A binder for this site on Aeromonas thioredoxin has to satisfy several kinds of chemistry at once. The surface is made mostly of loops, where exposed backbone groups that need hydrogen bond partners lie among nonpolar side chains and beside a positively charged arginine.

The target sequence is: MSNIIKATSAEHCKEQMKSGIVILDFYADWCGPCKILSPVLEQISEEYLDKVRVIKVDVDNDELKPLVTAHRVRGIPTLVFLKDGEVVSTVNGITSKQNIIDKFENL

The starting binder is a nanobody: EVQLQASGGGLVQAGGSLRLSCAASGRTFSHLTMAWFRQAPGKEREFVTAINGRDGTTSYTDSVKGRFTISRDNAKNTVYLEMNSLKPEDTAVYYCATGYILLDFDDITPEDFRYWGQGTQVTVSS

Modelled complex:
Amino acid sequence: MSNIIKATSAEHCKEQMKSGIVILDFYADWCGPCKILSPVLEQISEEYLDKVRVIKVDVDNDELKPLVTAHRVRGIPTLVFLKDGEVVSTVNGITSKQNIIDKFENL
Amino acid sequence: EVQLQASGGGLVQAGGSLRLSCAASGRTFSHLTMAWFRQAPGKEREFVTAINGRDGTTSYTDSVKGRFTISRDNAKNTVYLEMNSLKPEDTAVYYCATGYILLDFDDITPEDFRYWGQGTQVTVSS
């Protein structure tokens, strides 16, 4: 059981990110470092069920381009951390599981 | 967990050439954007060039265009910088950087990269 959502549109993502603790994962299917990060996010989603929601945002999906622009995503992978709809931090590039946990566990 | 080792610096006379290398070790990632920055004494670290591992697209700061060439050997996780027609203004510590894959090469800054090498000194005498 995990709390990972694949965004289908900008509206879908905005609805899912407006409350609680959220990690947006900006990725692409061809991105090697993104593929390494994905199982880490799955582990976190399982370990912190009901504590954090992970939303995967495919930068190649035209319906999601407004999110890429709104968050000024320069490269991938990029993790954006939100609390109740407000961005609290951003991690650019591959990072460790513990660094990800450190960004959200005390929010 | 990515370690970068830059090498190949040295002292050359103006008009000379050098080749810098940056080898990635530890947890290596194919297709990462690799970049060179430089820092002259008393100045901030500035962008020199980058290569996108995905498609090989390159970008160069204007002052090095036509003189510097970036290339990459993905099998060795190594990026090279061929520096020709060197000028005293090119004197700096050269740093390589990586960390993720840039979606575009507009306004590349040091904040775009998570992992950095220790740098290698290039000194161009007049």

Residues are numbered sequentially along each chain, not by an antibody scheme. All structures here are predicted, and effects on binding are computed from them rather than measured.

The binder's CDR3 loop makes most of the starting contacts. Its G99, I101 and L103 pair backbone to backbone with target I94, I76 and R74, respectively. Each trial modifies the best design so far, called the incumbent.

## Trial 1: D112W/Y115W

With D112W/Y115W, the predicted interaction with the target suffers. In the incumbent's CDR3, D112 forms a salt bridge with target R74, and Y115 hydrogen bonds to the backbone of target I94. The variant cannot be placed reliably. Lost charge or added bulk could be responsible, and neither substitution is kept.

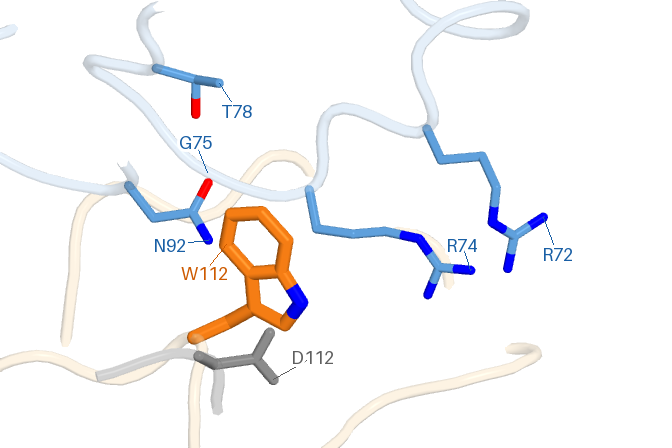
D112W near target R74 and N92, with the old side chain gray, the new one orange and target residues blue. The close-ups each come from a single predicted structure, whose polar contacts are dashed; the discussion ignores those that don't recur across predictions.

## Trial 2: I101R

There is reason to expect that I101R weakens binding. Binder I101 rests against target W30, C31 and P33, while the arginine variant has no dependable pose. A long, charged side chain probably suits this nonpolar patch poorly, and isoleucine stays.

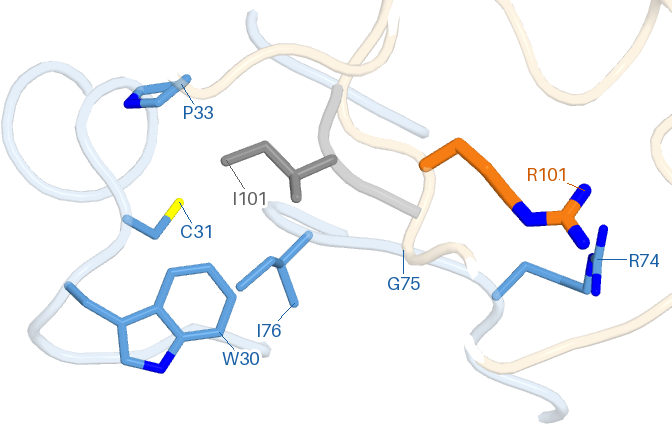
I101R laid onto the earlier pose, beside target W30, C31 and P33.

## Trial 3: Y100D

Y100D is predicted to impair binding. The CDR3 tyrosine lies across target R74, G75, I76, N92 and G93, and with aspartate the binder's placement becomes uncertain. Exchanging a broad ring for a small charge that is costly to take out of water may explain the loss. The incumbent stands.

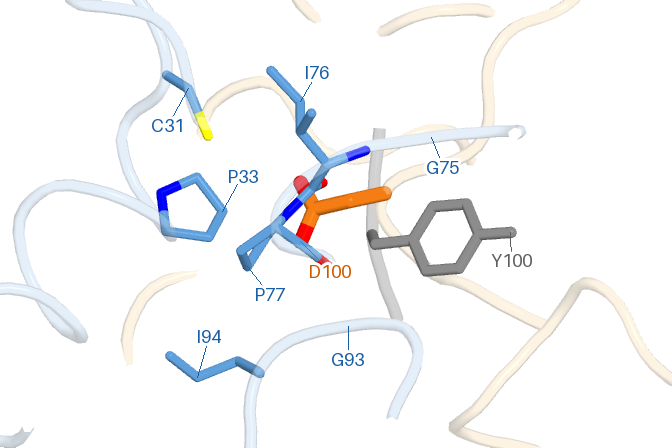
Y100D laid onto the earlier pose, near target G75, I76 and G93.

## Trial 4: R54M

R54M leaves computed binding level with the incumbent. At this CDR2 position, both arginine and methionine lean on target W30, which suggests that the contact needs no positive charge. With nothing gained, arginine is retained.

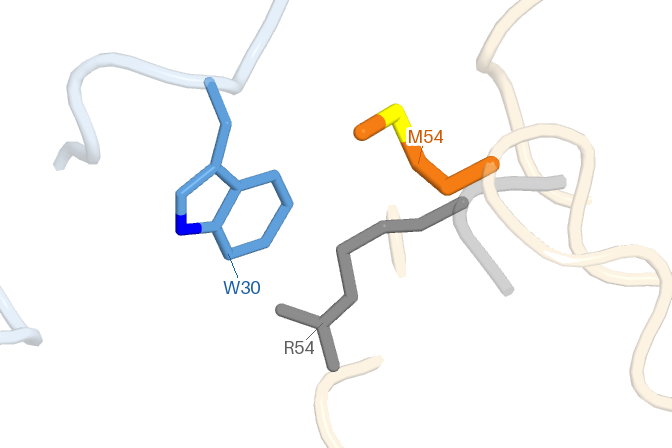
R54M beside target W30.

## Trial 5: D106E

The modelled interaction is essentially unaffected by D106E. This CDR3 residue hydrogen bonds to target R74 through its own backbone in both designs, so lengthening the acidic side chain plausibly matters little. Aspartate remains.

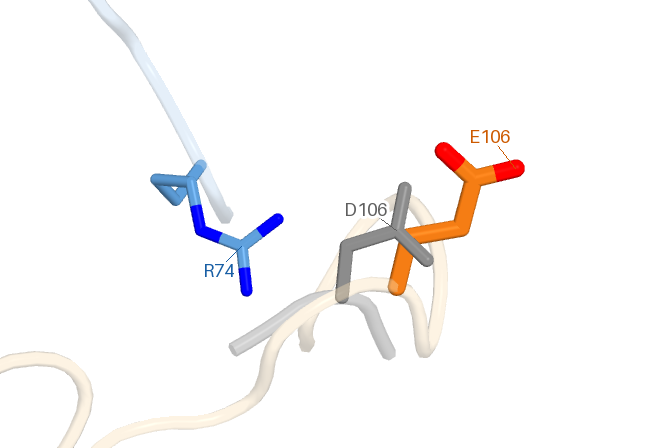
D106E beside target R74.

## Trial 6: G99R

G99R is expected to make binding weaker. Binder G99 pairs with the backbone of target I94, and the variant yields no trustworthy arrangement. Having no side chain, glycine may permit a close approach or a loop shape that arginine obstructs. The substitution is dropped.

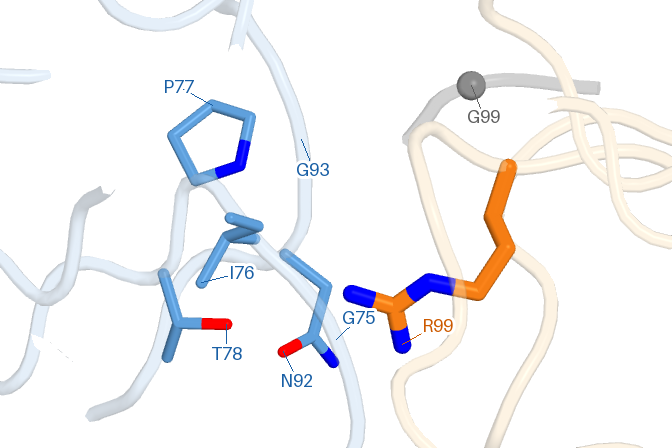
G99R near target I76, N92 and G93.

## Trial 7: L103E

The prediction for L103E is a probable impairment. Besides its backbone bond, binder L103 nestles against target V59, R74, G75 and I76. Glutamate's contacts are uncertain, but burying a carboxylate near valine and isoleucine may cost more than the nearby arginine repays. Leucine stays.

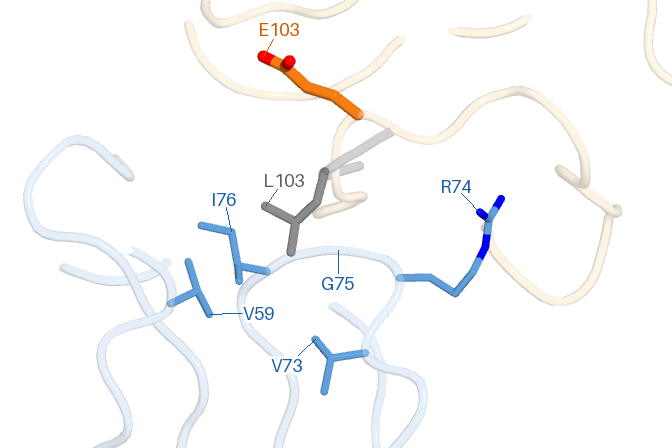
L103E laid onto the earlier pose, among target V59, R74 and I76.

## Trial 8: L102S/D106T

L102S/D106T sends predicted binding far below the incumbent's. Both original CDR3 residues engage target R74, L102 by packing and D106 through its backbone. The variant has no reliable pose, so lost nonpolar contact cannot be told apart from a disturbed loop. The pair is discarded.

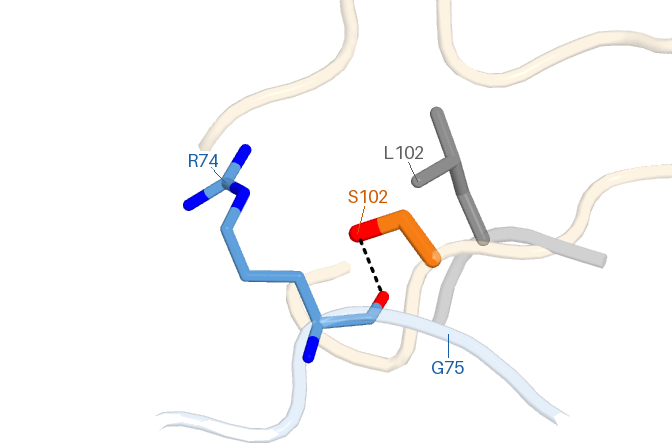
L102S beside target R74 and G75.

## Trial 9: R114Q

The predicted interaction benefits from R114Q. In CDR3, R114 hydrogen bonds to target T95 and the backbone of I94, whereas glutamine bonds to the backbone of target N92. Binder I101 also gains contact with target I76. The shorter, neutral amide may let the loop settle more favorably, and this variant becomes the incumbent.

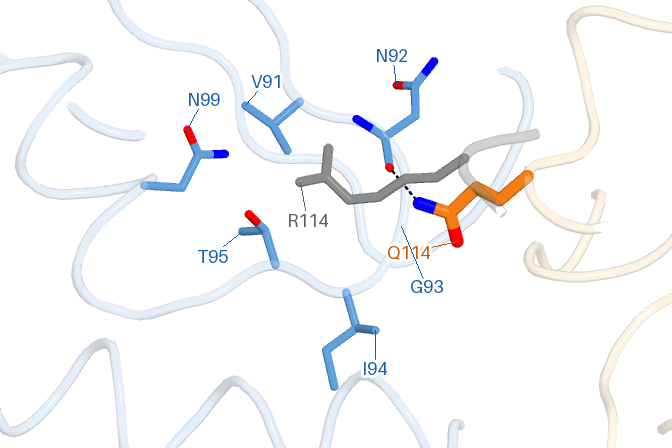
R114Q near target N92, I94 and T95.

## Trial 10: Y100L

There is reason to expect much stronger binding with Y100L. In the incumbent, Y100 has its original packing plus hydrogen bonds to target T78, N92 and the G75 backbone. Leucine touches only target G75 and N92.

Elsewhere, binder V2 gains packing against target I94, and binder Y115 bonds to that residue's backbone, while the two contacts gained in the previous trial disappear. A compact nonpolar side chain may seat the binder better, though the contacts alone do not explain so large a gain. The incumbent now carries Y100L/R114Q.

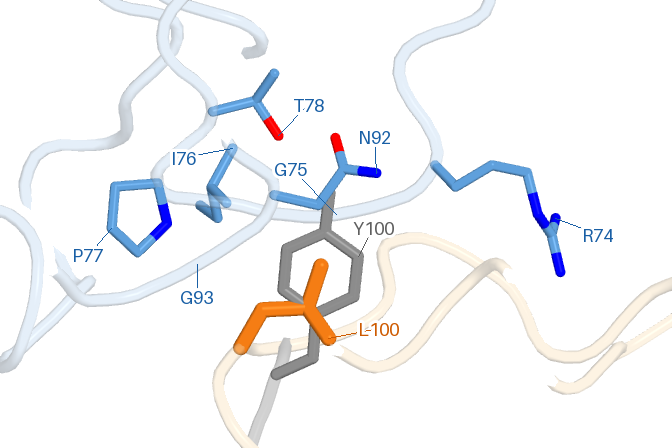
Y100L among target G75, T78 and N92.

## Trial 11: L102G/L103F

L102G/L103F is predicted to be a severe impairment. Both binder leucines touch target R74, and L103 also meets target G75 and I76. No convincing pose emerges for the variant. Glycine could loosen the loop and phenylalanine could crowd it, but their effects are not separated, and neither is kept.

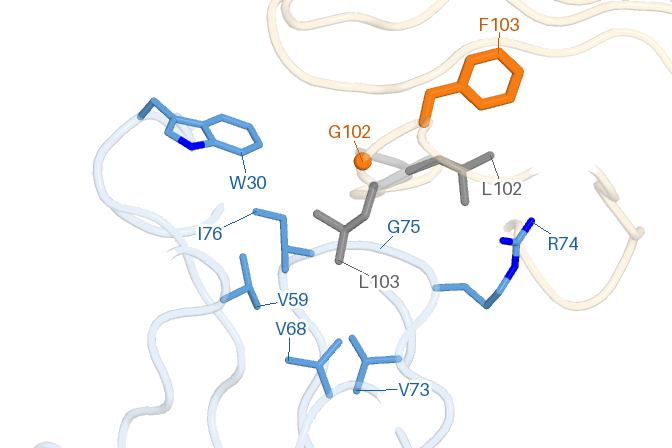
L102G/L103F laid onto the earlier pose, near target V59, R74 and I76.

## Trial 12: I101V

With I101V, computed binding is flat against the incumbent. Valine keeps the packing against target W30 and P33 and the backbone bond to target I76. It no longer reaches target C31, and binder L100 loses touch with target N92. A slightly smaller branched residue seems sufficient, but the incumbent is unchanged.

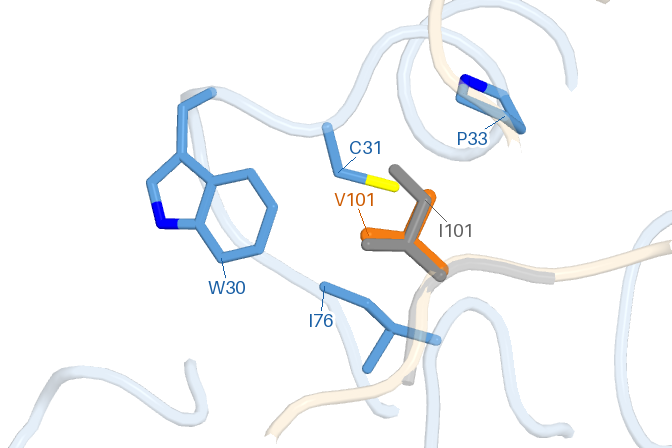
I101V beside target W30, C31, P33 and I76.

## Trial 13: I101A/L103F

The modelled interaction suffers greatly with I101A/L103F. Both positions keep their backbone bonds, and phenylalanine adds contacts with target V59, V68 and V73. Alanine retains target W30 but gives up C31 and P33, while binder V2 leaves target I94.

Touching more residues need not mean fitting better. Alanine may be too small, or the ring too large, as phenylalanine also appears in trial 11. The pair is rejected.

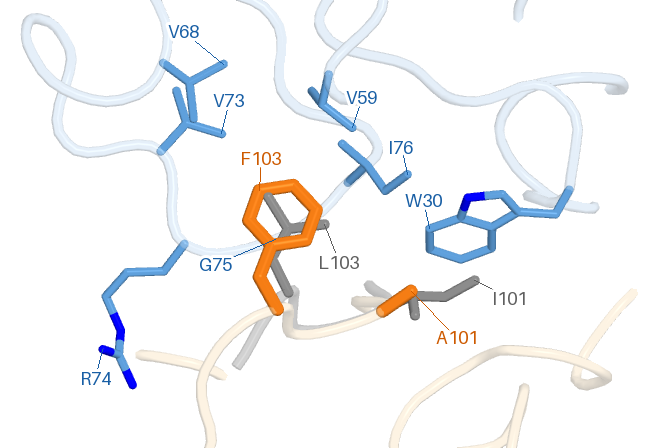
I101A/L103F among target W30, V59, V68 and V73.

## Trial 14: I101M/L103Q

Much weaker binding is expected from I101M/L103Q. The original binder residues cover the target's W30 patch and its stretch from R74 to I76, and the variant cannot be positioned with confidence. Two more flexible side chains, one of them polar, may fill that space poorly. Neither is carried forward.

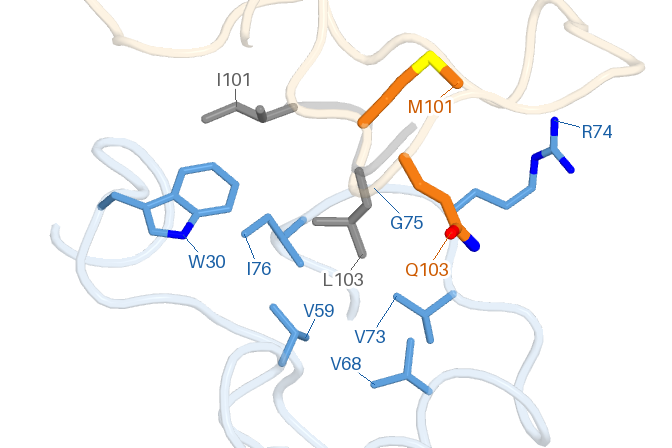
I101M/L103Q near target W30, R74 and I76.

## Trial 15: L100S

L100S is computed to be a probable impairment. Leucine packs against target G75 and N92, whereas serine only grazes G75, I76 and G93. In CDR1, F29, H31 and L32 gain contacts with target G32, W30 and I94, respectively, but binder V2 and L102 lose theirs with target I94 and R74. Position 100 appears to need some nonpolar bulk, and leucine stays.

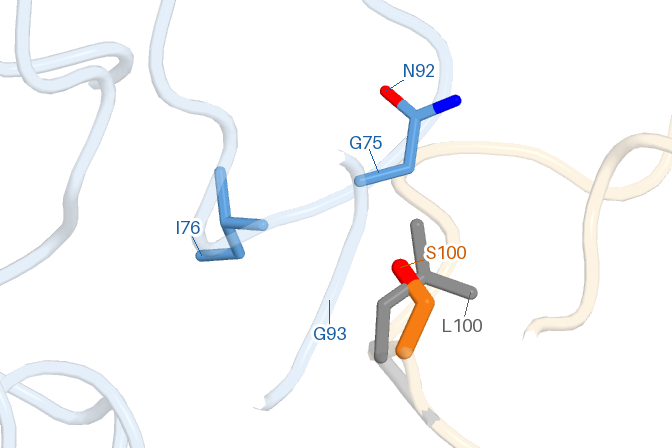
L100S near target G75, I76, N92 and G93.

## Trial 16: H31D/I101V

H31D/I101V raises predicted binding above the incumbent's. In CDR1, H31 has no consistent partner, but aspartate hydrogen bonds to the backbone of target G32. Binder V101 keeps target W30 and the I76 backbone bond while losing C31 and P33. Binder F29 and L32 gain packing against target G32 and I94, and binder V2 and L100 lose it with target I94 and N92.

Since I101V alone changes little, H31D is the likelier contributor, perhaps because a carboxylate suits exposed backbone amides at the start of a helix. The two could also cooperate, and both join the incumbent.

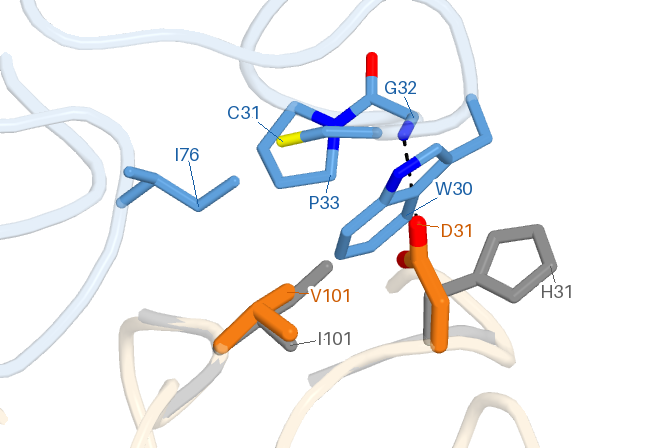
H31D/I101V beside target W30, G32, P33 and I76.

## Trial 17: F29L/G99K

The predicted interaction suffers badly with F29L/G99K. In CDR1, F29 spans target G32, P33, I36 and I94, while binder G99 pairs with the target I94 backbone. The variant's placement is unresolved. Lysine may intrude as arginine seems to in trial 6, though losing the aromatic ring could matter too. The incumbent holds.

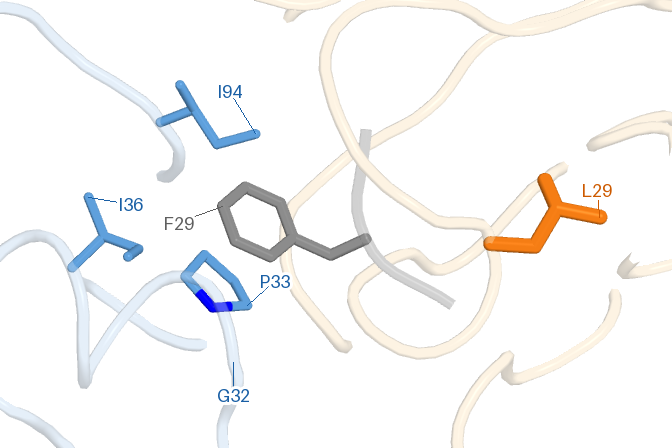
F29L laid onto the earlier pose, near target G32, P33, I36 and I94.

## The resulting design

The best design carries H31D/Y100L/I101V/R114Q. Its interface is confidently modelled, and it is predicted to bind far better than the start.

Its sequence is: EVQLQASGGGLVQAGGSLRLSCAASGRTFSDLTMAWFRQAPGKEREFVTAINGRDGTTSYTDSVKGRFTISRDNAKNTVYLEMNSLKPEDTAVYYCATGLVLLDFDDITPEDFQYWGQGTQVTVSS

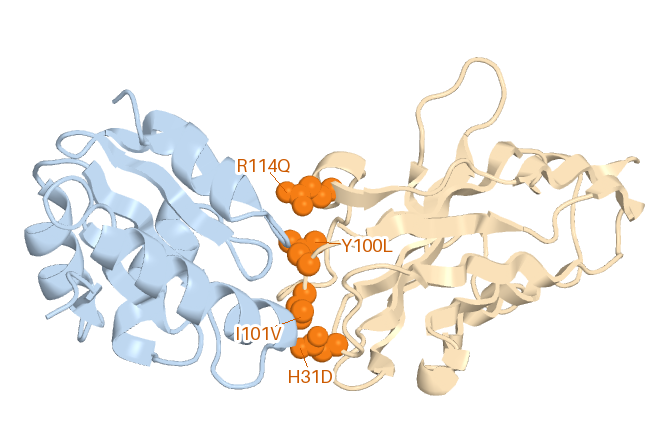
The final complex, with the target pale blue, the binder pale orange and the H31D/Y100L/I101V/R114Q side chains as orange spheres.

The predictions favor a CDR3 that pairs its backbone with the target's through binder positions 99, 101 and 103. They favor glycine at 99, leucine at 100 and 103, and valine or isoleucine at 101. Around target R74, the best design retains binder L102 for packing, D104 and D112 for salt bridges, and a backbone bond from 106, where either acidic residue serves.

At the edges, the predictions favor glutamine at binder 114, which in the final model again bonds to the target N92 backbone, and aspartate at 31, tested only alongside V101. Binder F29 and Y115 also keep their contacts, though neither is varied alone.

The changes to avoid are long basic residues at binder 99, aspartate or serine at 100, and charge at 101 or 103. Paired substitutions that remove leucine from 102 or 103 fare especially poorly, even when they add contacts.